The target was nitrogen regulatory protein P-II from Borreliaceae, possibly a single domain of it. The site was a largely helical surface, where exposed leucines lay among acidic side chains, bordered by loops carrying tyrosines and further charged residues.

Target sequence: MTKFYNYRIEIVSNLSLELDVFECIEKIEQELGESIYYSKIGNVYGKGKKGEKHGNGVWPEENFILIIYTSNQSIVERLKDIVDDLNRSYPTEGINLFVLRNS

Starting nanobody (VHH) sequence: QVQLQESGGGLVQPGGSLRLSCAASGDTFSIYIMGWYRQSPGKQRELVATISRSGRTAHVYSVKGRFTISRENAKNAWYLQMNSLKPEDTGVYYCHARIYGSTGSWGQGTQVTVSS

Predicted complex (target, then binder):
Amino acid sequence: MTKFYNYRIEIVSNLSLELDVFECIEKIEQELGESIYYSKIGNVYGKGKKGEKHGNGVWPEENFILIIYTSNQSIVERLKDIVDDLNRSYPTEGINLFVLRNS
Amino acid sequence: QVQLQESGGGLVQPGGSLRLSCAASGDTFSIYIMGWYRQSPGKQRELVATISRSGRTAHVYSVKGRFTISRENAKNAWYLQMNSLKPEDTGVYYCHARIYGSTGSWGQGTQVTVSS
């Protein structure tokens, strides 16, 4: 049977924030009484406004990606809140949340 | 504010081991997230490993299986056990400790040199 979800959430974050992200996920699970399942891809590098590798010898920072499928809108909203808070607290580290919504 | 002092650096041959220590003074040790960072000549400072308040750890891909971050609350200290050292591990190693929402504090660094 094909699994059907309303949302795919991707969190792309600097590795320095990984432990903060997981602690936040655990807190959300406790608050909602619901497990948040994810897949993690480590050792990620890419192009963005910060951390981009250039020919000037700057070393790119290591990132990770979490992929989360859920139909629970409360999980989406709480993850958005956490990522927004981390961005305010650590603007130079880099963390982004992307949500693809199934119509 | 926490004050940090690194120790344990030195010269070691490839394949050797070192154990770095970061001693903390000032505030209650257990509220901090700590990270080991390193800076190679001509490069920017980079994360090596980090440990949370609850003892969760993360290591960059290049050191997984070789380096282990740990802490000892009774001694107000964090450690980096570095095994199977390679020349590319050469650099100044810094400890950094922060609480959520703060920029944190840096130690002064300890030199690690891996060469034959």

Residues are numbered sequentially along each chain, with no antibody numbering scheme. All structures, and every verdict on whether a change helped or harmed binding, came from computation rather than measurement.

In the starting model, the nanobody's framework residues L47, V60 and Y61 rested on target L15, S16, N43 and E62. Its CDR2 covered target L19, and its CDR3 reached target D20 and Y90. Each variant was compared with the parent sequence, meaning the best design at that point, and all replacements were in the nanobody.

S54D, in CDR2, left predicted binding essentially unchanged. Neither serine nor aspartate made a lasting contact with the target. Elsewhere, nanobody E46 met target W59 while nanobody T50 left target L19, with no evident net effect. The starting sequence remained the parent.

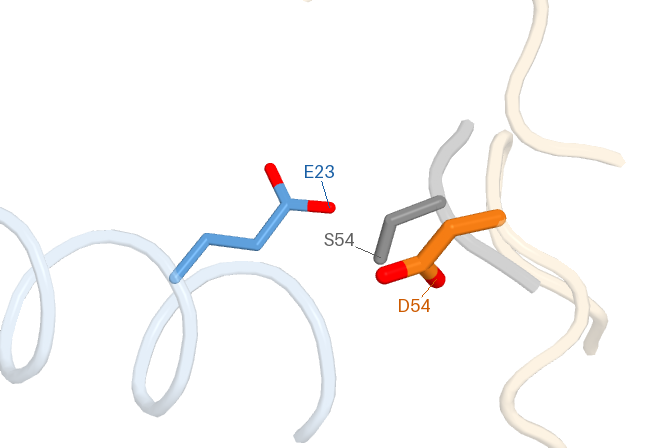
S54D is shown near target E23, with the old side chain in gray, the new one in orange and the target's residues in blue. Dashes in these pictures mark polar contacts in a single prediction; the text counts only contacts that most of the models share.

A58V+G104Q raised predicted affinity. In CDR2, A58 had only grazed target E18, whereas the larger valine nestled against target L15, E18 and L19, plausibly burying more nonpolar surface. In CDR3, Q104 lay against target Y90, which glycine had not engaged. Nanobody Y32 also gained hydrogen bonds to target D20 and Y90, and nanobody I33 reached target L19, although some other contacts lapsed. Neither replacement could be credited alone, and both entered the parent sequence.

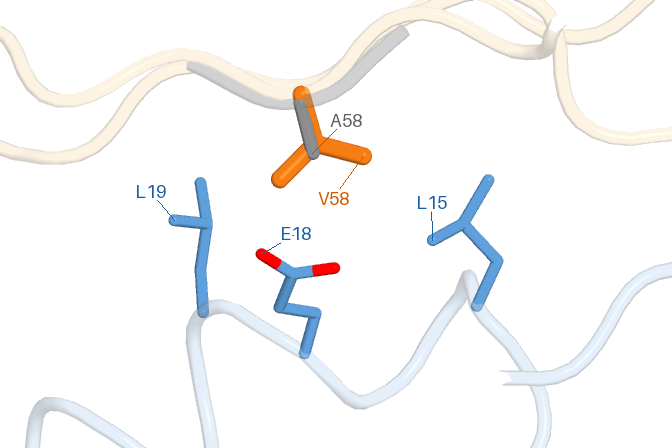
A58V is shown with target L15, E18 and L19.

R56V+R98W+S102N was strongly disfavored by the calculation, which found no reliable binding arrangement. In the parent, CDR2 residue R56 had leaned on target L19 and F22, and CDR3 residue S102 had hydrogen-bonded to target S89. R98, also in CDR3, had formed a salt bridge with target D20, hydrogen-bonded to the backbone of target S16 and lain against target Y90. Tryptophan cannot supply that charge pairing, a possible cause among the simultaneous changes.

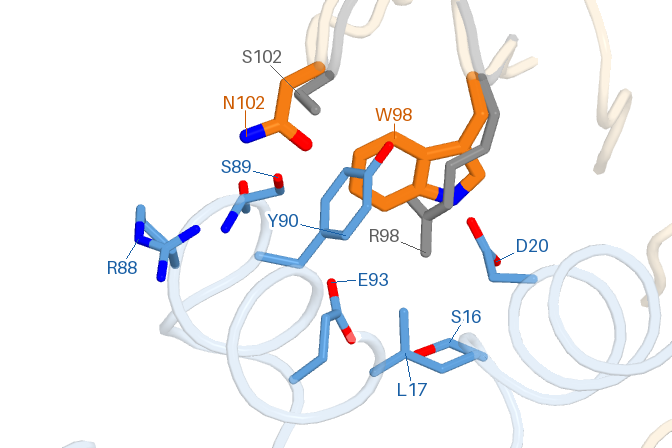
R98W and S102N are laid onto the parent's pose, with target residues including S16, D20, S89 and Y90.

S52D+S54H+T103S came out behind in the prediction. D52 in CDR2 sat more firmly on target L19 than serine had, but brought a negative charge close to target E23. H54 merely brushed target E23 and E26, and S103 in CDR3 lost threonine's faint touch on target Y90. Repulsion may have outweighed the new salt bridges from nanobody R56 and R98 to target E23 and E93, respectively.

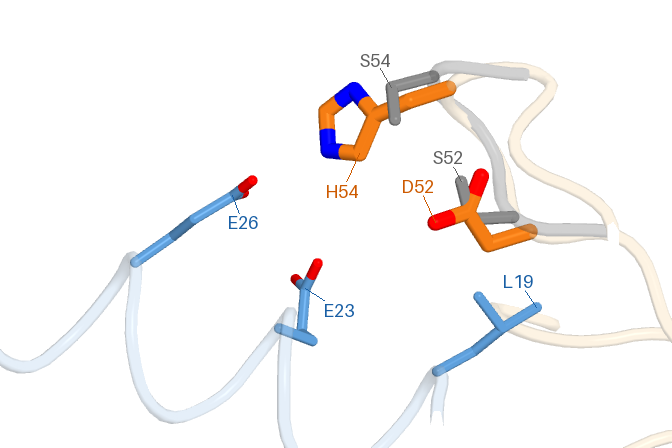
S52D and S54H are shown with target L19, E23 and E26.

With S102G, predicted binding stayed about level. Glycine gave up the hydrogen bond to target S89 and only skimmed that residue and target Y90, suggesting that the bond contributed little. An exposed hydrogen bond often just replaces one with water. The parent kept its serine.

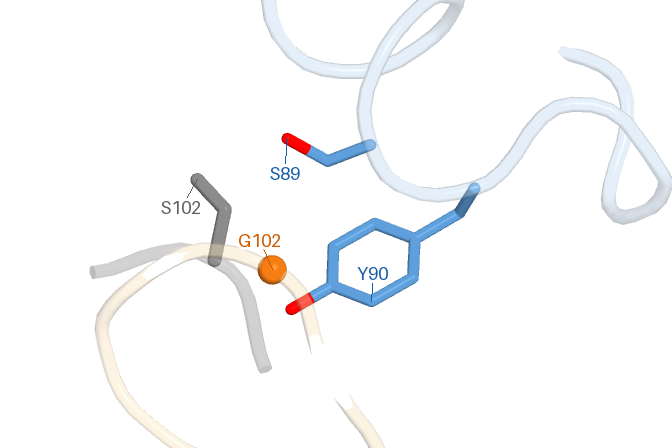
S102G is shown with target S89 and Y90.

Predicted affinity fell with I33L, in CDR1. Isoleucine had fitted against both target L19 and D20, while leucine retained only L19. These side chains share size and hydrophobicity but branch at different carbons, so shape probably mattered here.

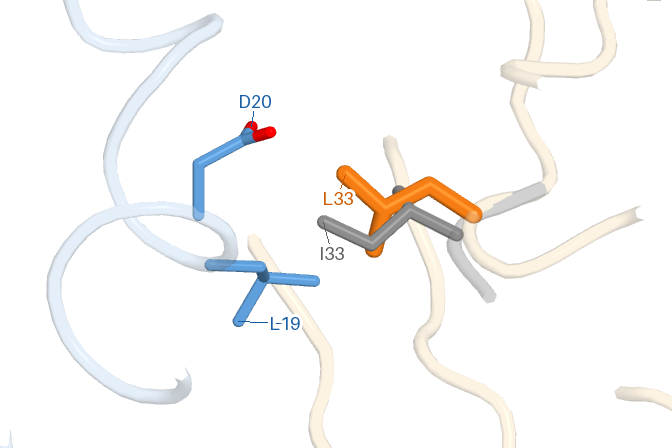
I33L is shown with target L19 and D20.

Y32R, next door in CDR1, improved predicted binding. Tyrosine had hydrogen-bonded to target D20 and Y90. Arginine kept a bond to Y90 and formed salt bridges with target D20 and E23, while nanobody R98 gained one with target E93. A long, positive side chain appeared well suited to acids spaced a helical turn apart. This lone replacement was carried into the parent sequence.

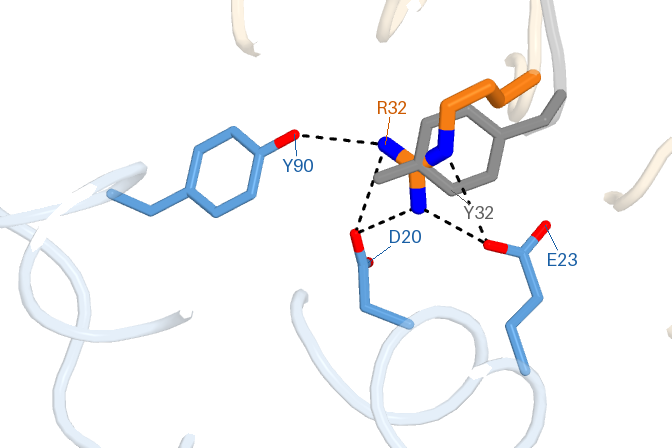
Y32R is shown with target D20, E23 and Y90.

For R32Q+S102K, predicted affinity was lower. Neutral glutamine preserved none of arginine's contacts with target D20, E23 and Y90, and nanobody R56 slipped off target L19. K102 stayed against target S89 and exchanged serine's hydrogen bond for a salt bridge with target D85. That new pairing apparently did not make up for the losses.

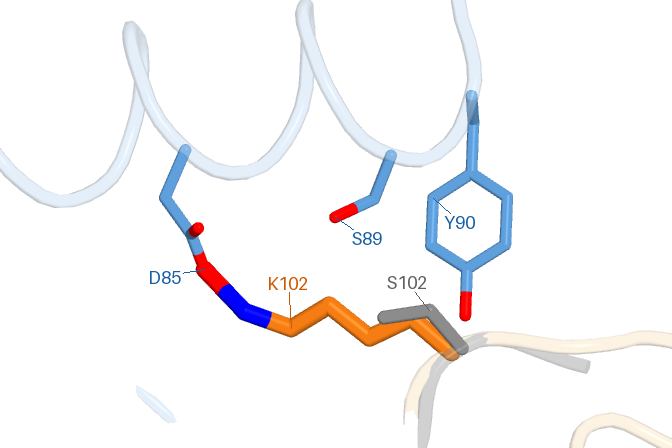
S102K is shown with target D85, S89 and Y90.

R32I+R98I sharply reduced predicted binding, and no dependable complex emerged. The arginines had together paired with target D20, E23 and E93 and contacted target S16 and Y90. Isoleucine offers neither charge nor side-chain hydrogen bonds, so the acidic patch was presumably left without partners.

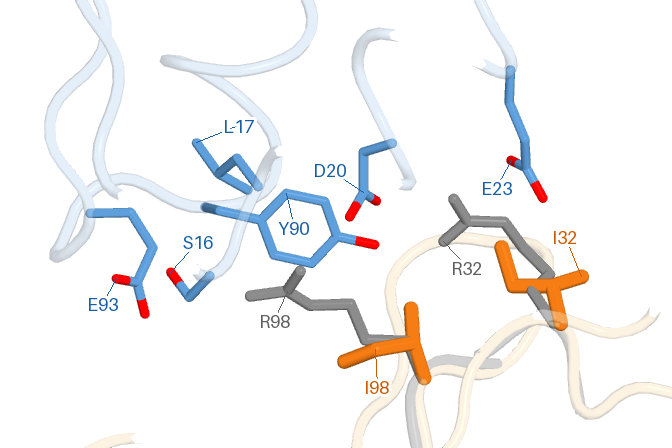
R98I and R32I are laid onto the parent's pose, with target residues including D20, E23, Y90 and E93.

I33M+R56M+R98F fell far behind in the prediction, with no trustworthy placement on the target. It altered I33's fit against target L19 and D20 and removed the charges that had paired R56 with target E26 and R98 with target D20 and E93. Added hydrophobic bulk seemed a poor substitute, though the individual effects could not be separated.

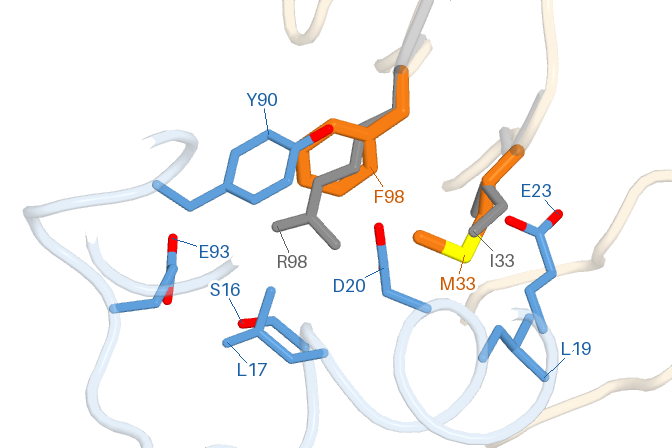
R98F and I33M are laid onto the parent's pose, with target residues including L19, D20, Y90 and E93.

Predicted affinity dropped steeply for R32G+V58I+R98G, and its binding mode was unresolved. The glycines removed both side chains that had paired with target D20, while isoleucine enlarged the valine resting on target L15, E18 and L19. Losing the arginines could have been sufficient, so this said little about isoleucine itself.

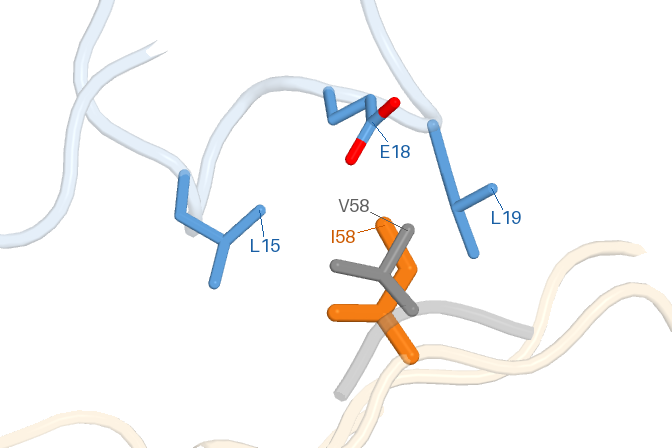
V58I is shown with target L15, E18 and L19.

S52D+R53S+S54K, all in CDR2, was favored by the calculation. K54 formed a salt bridge with target E26, where serine had made no stable contact. D52 settled against target L19 as nanobody R56 moved off it, and position 53 stayed uninvolved before and after. Unlike in the earlier S52D variant, no close approach to the charge of target E23 appeared. The lysine was a plausible source of the gain, but was never tested alone. All three replacements joined the parent sequence.

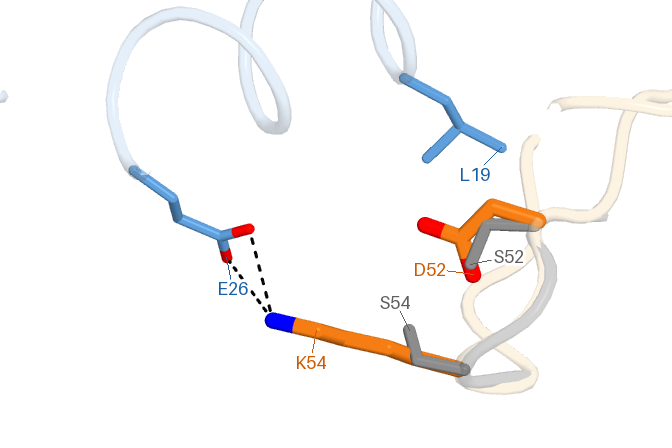
S52D and S54K are shown with target L19 and E26.

S102G+T103E made no appreciable difference to predicted affinity. Glycine again surrendered the hydrogen bond to target S89, and neither threonine nor glutamate at 103 held on to the target. This stretch of CDR3 seemed tolerant, and the parent sequence stood.

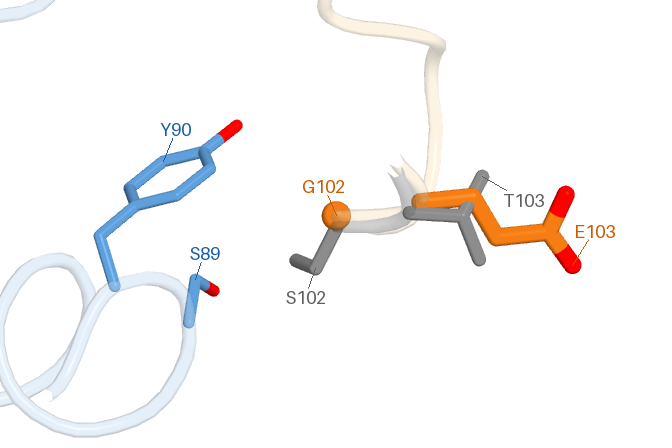
S102G and T103E are shown with target S89 and Y90.

I33T+R98G+S102P lowered predicted affinity. T33 kept isoleucine's contacts and added a hydrogen bond to target D20, while P102 met target D85 and bonded to target S89 through its backbone. G98, however, lost the salt bridges to target D20 and E93 and the bond to target S16. Nanobody R32 also lost its charge pairing with target E23, nanobody D52 drew near that acid, and some framework contacts lapsed. Poorer charge matching probably outweighed the gains.

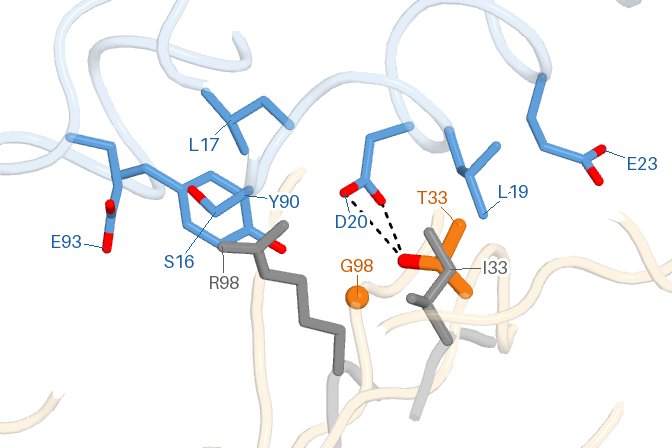
R98G and I33T are shown with target residues including S16, L19, D20 and E93.

The calculation disfavored R32N+Y100W+S102A. Asparagine made a hydrogen bond to target E23 in place of arginine's salt bridges and bond to target Y90. In CDR3, W100 reached target K27 where tyrosine had been idle, and A102 touched target S89 without hydrogen bonding. Nanobody D52 again approached target E23, and nanobody R98 lost target E93. One reading is that R32 had helped offset the neighboring negative charges.

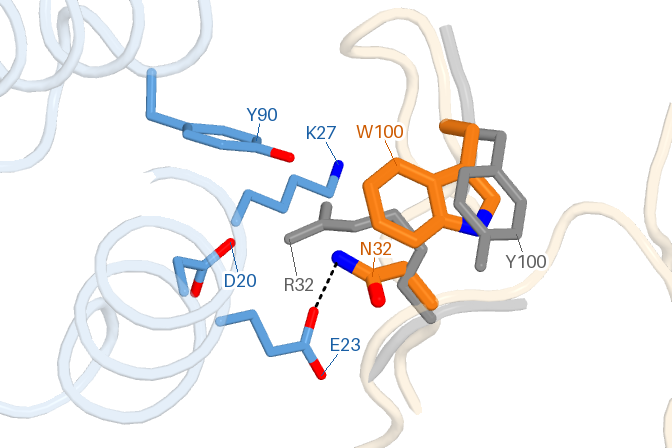
R32N and Y100W are shown with target D20, E23, K27 and Y90.

With I33N+V58F, predicted binding was greatly reduced and no convincing complex was obtained. Both original side chains had rested on target L19. Asparagine put a polar group there, and phenylalanine may have been too bulky beside target L15 and E18. Either change, or both, could have been responsible.

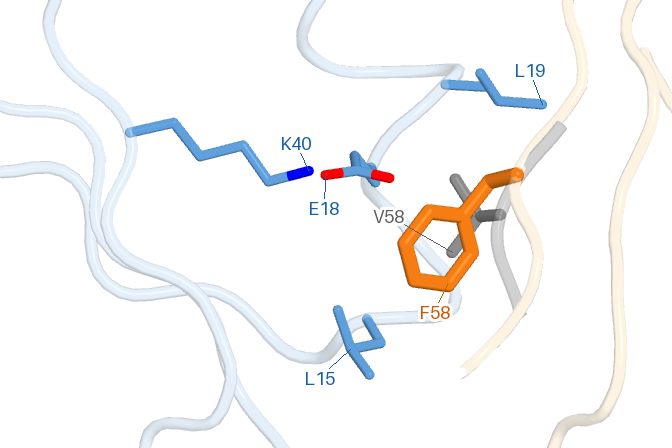
V58F is shown with target L15, E18, L19 and K40.

The best design overall was therefore Y32R+S52D+R53S+S54K+A58V+G104Q. Its predicted affinity was much higher than that of the starting nanobody, although the modelled interface carried only moderate confidence.

Final sequence: QVQLQESGGGLVQPGGSLRLSCAASGDTFSIRIMGWYRQSPGKQRELVATIDSKGRTVHVYSVKGRFTISRENAKNAWYLQMNSLKPEDTGVYYCHARIYGSTQSWGQGTQVTVSS

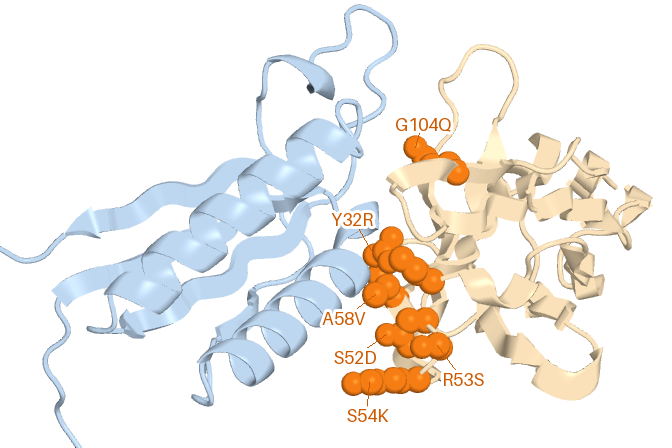
The final complex is shown with the target in pale blue, the nanobody in pale orange and the side chains that differ from the start as orange spheres.

Taken together, the predictions favored positive charge facing the target's acids: nanobody R32 at target D20 and E23, nanobody R98 at target D20 and E93, and nanobody K54 and R56 at target E26. The evidence was most direct for R32, though every variant lacking R98 also lost ground. Over target L15 and L19, they favored compact, branched nonpolar side chains, with isoleucine at nanobody position 33 and valine at 58, supported by framework L47 and V60. Nanobody Y61 held target N43 and E62, and nanobody Q104 added contact with target Y90, while positions 102 and 103 appeared more forgiving. The changes to avoid, according to the predictions, were neutralizing nanobody position 32 or 98, reshaping 33, and possibly adding aromatic bulk at 58 or crowding target E23 with an uncompensated negative charge.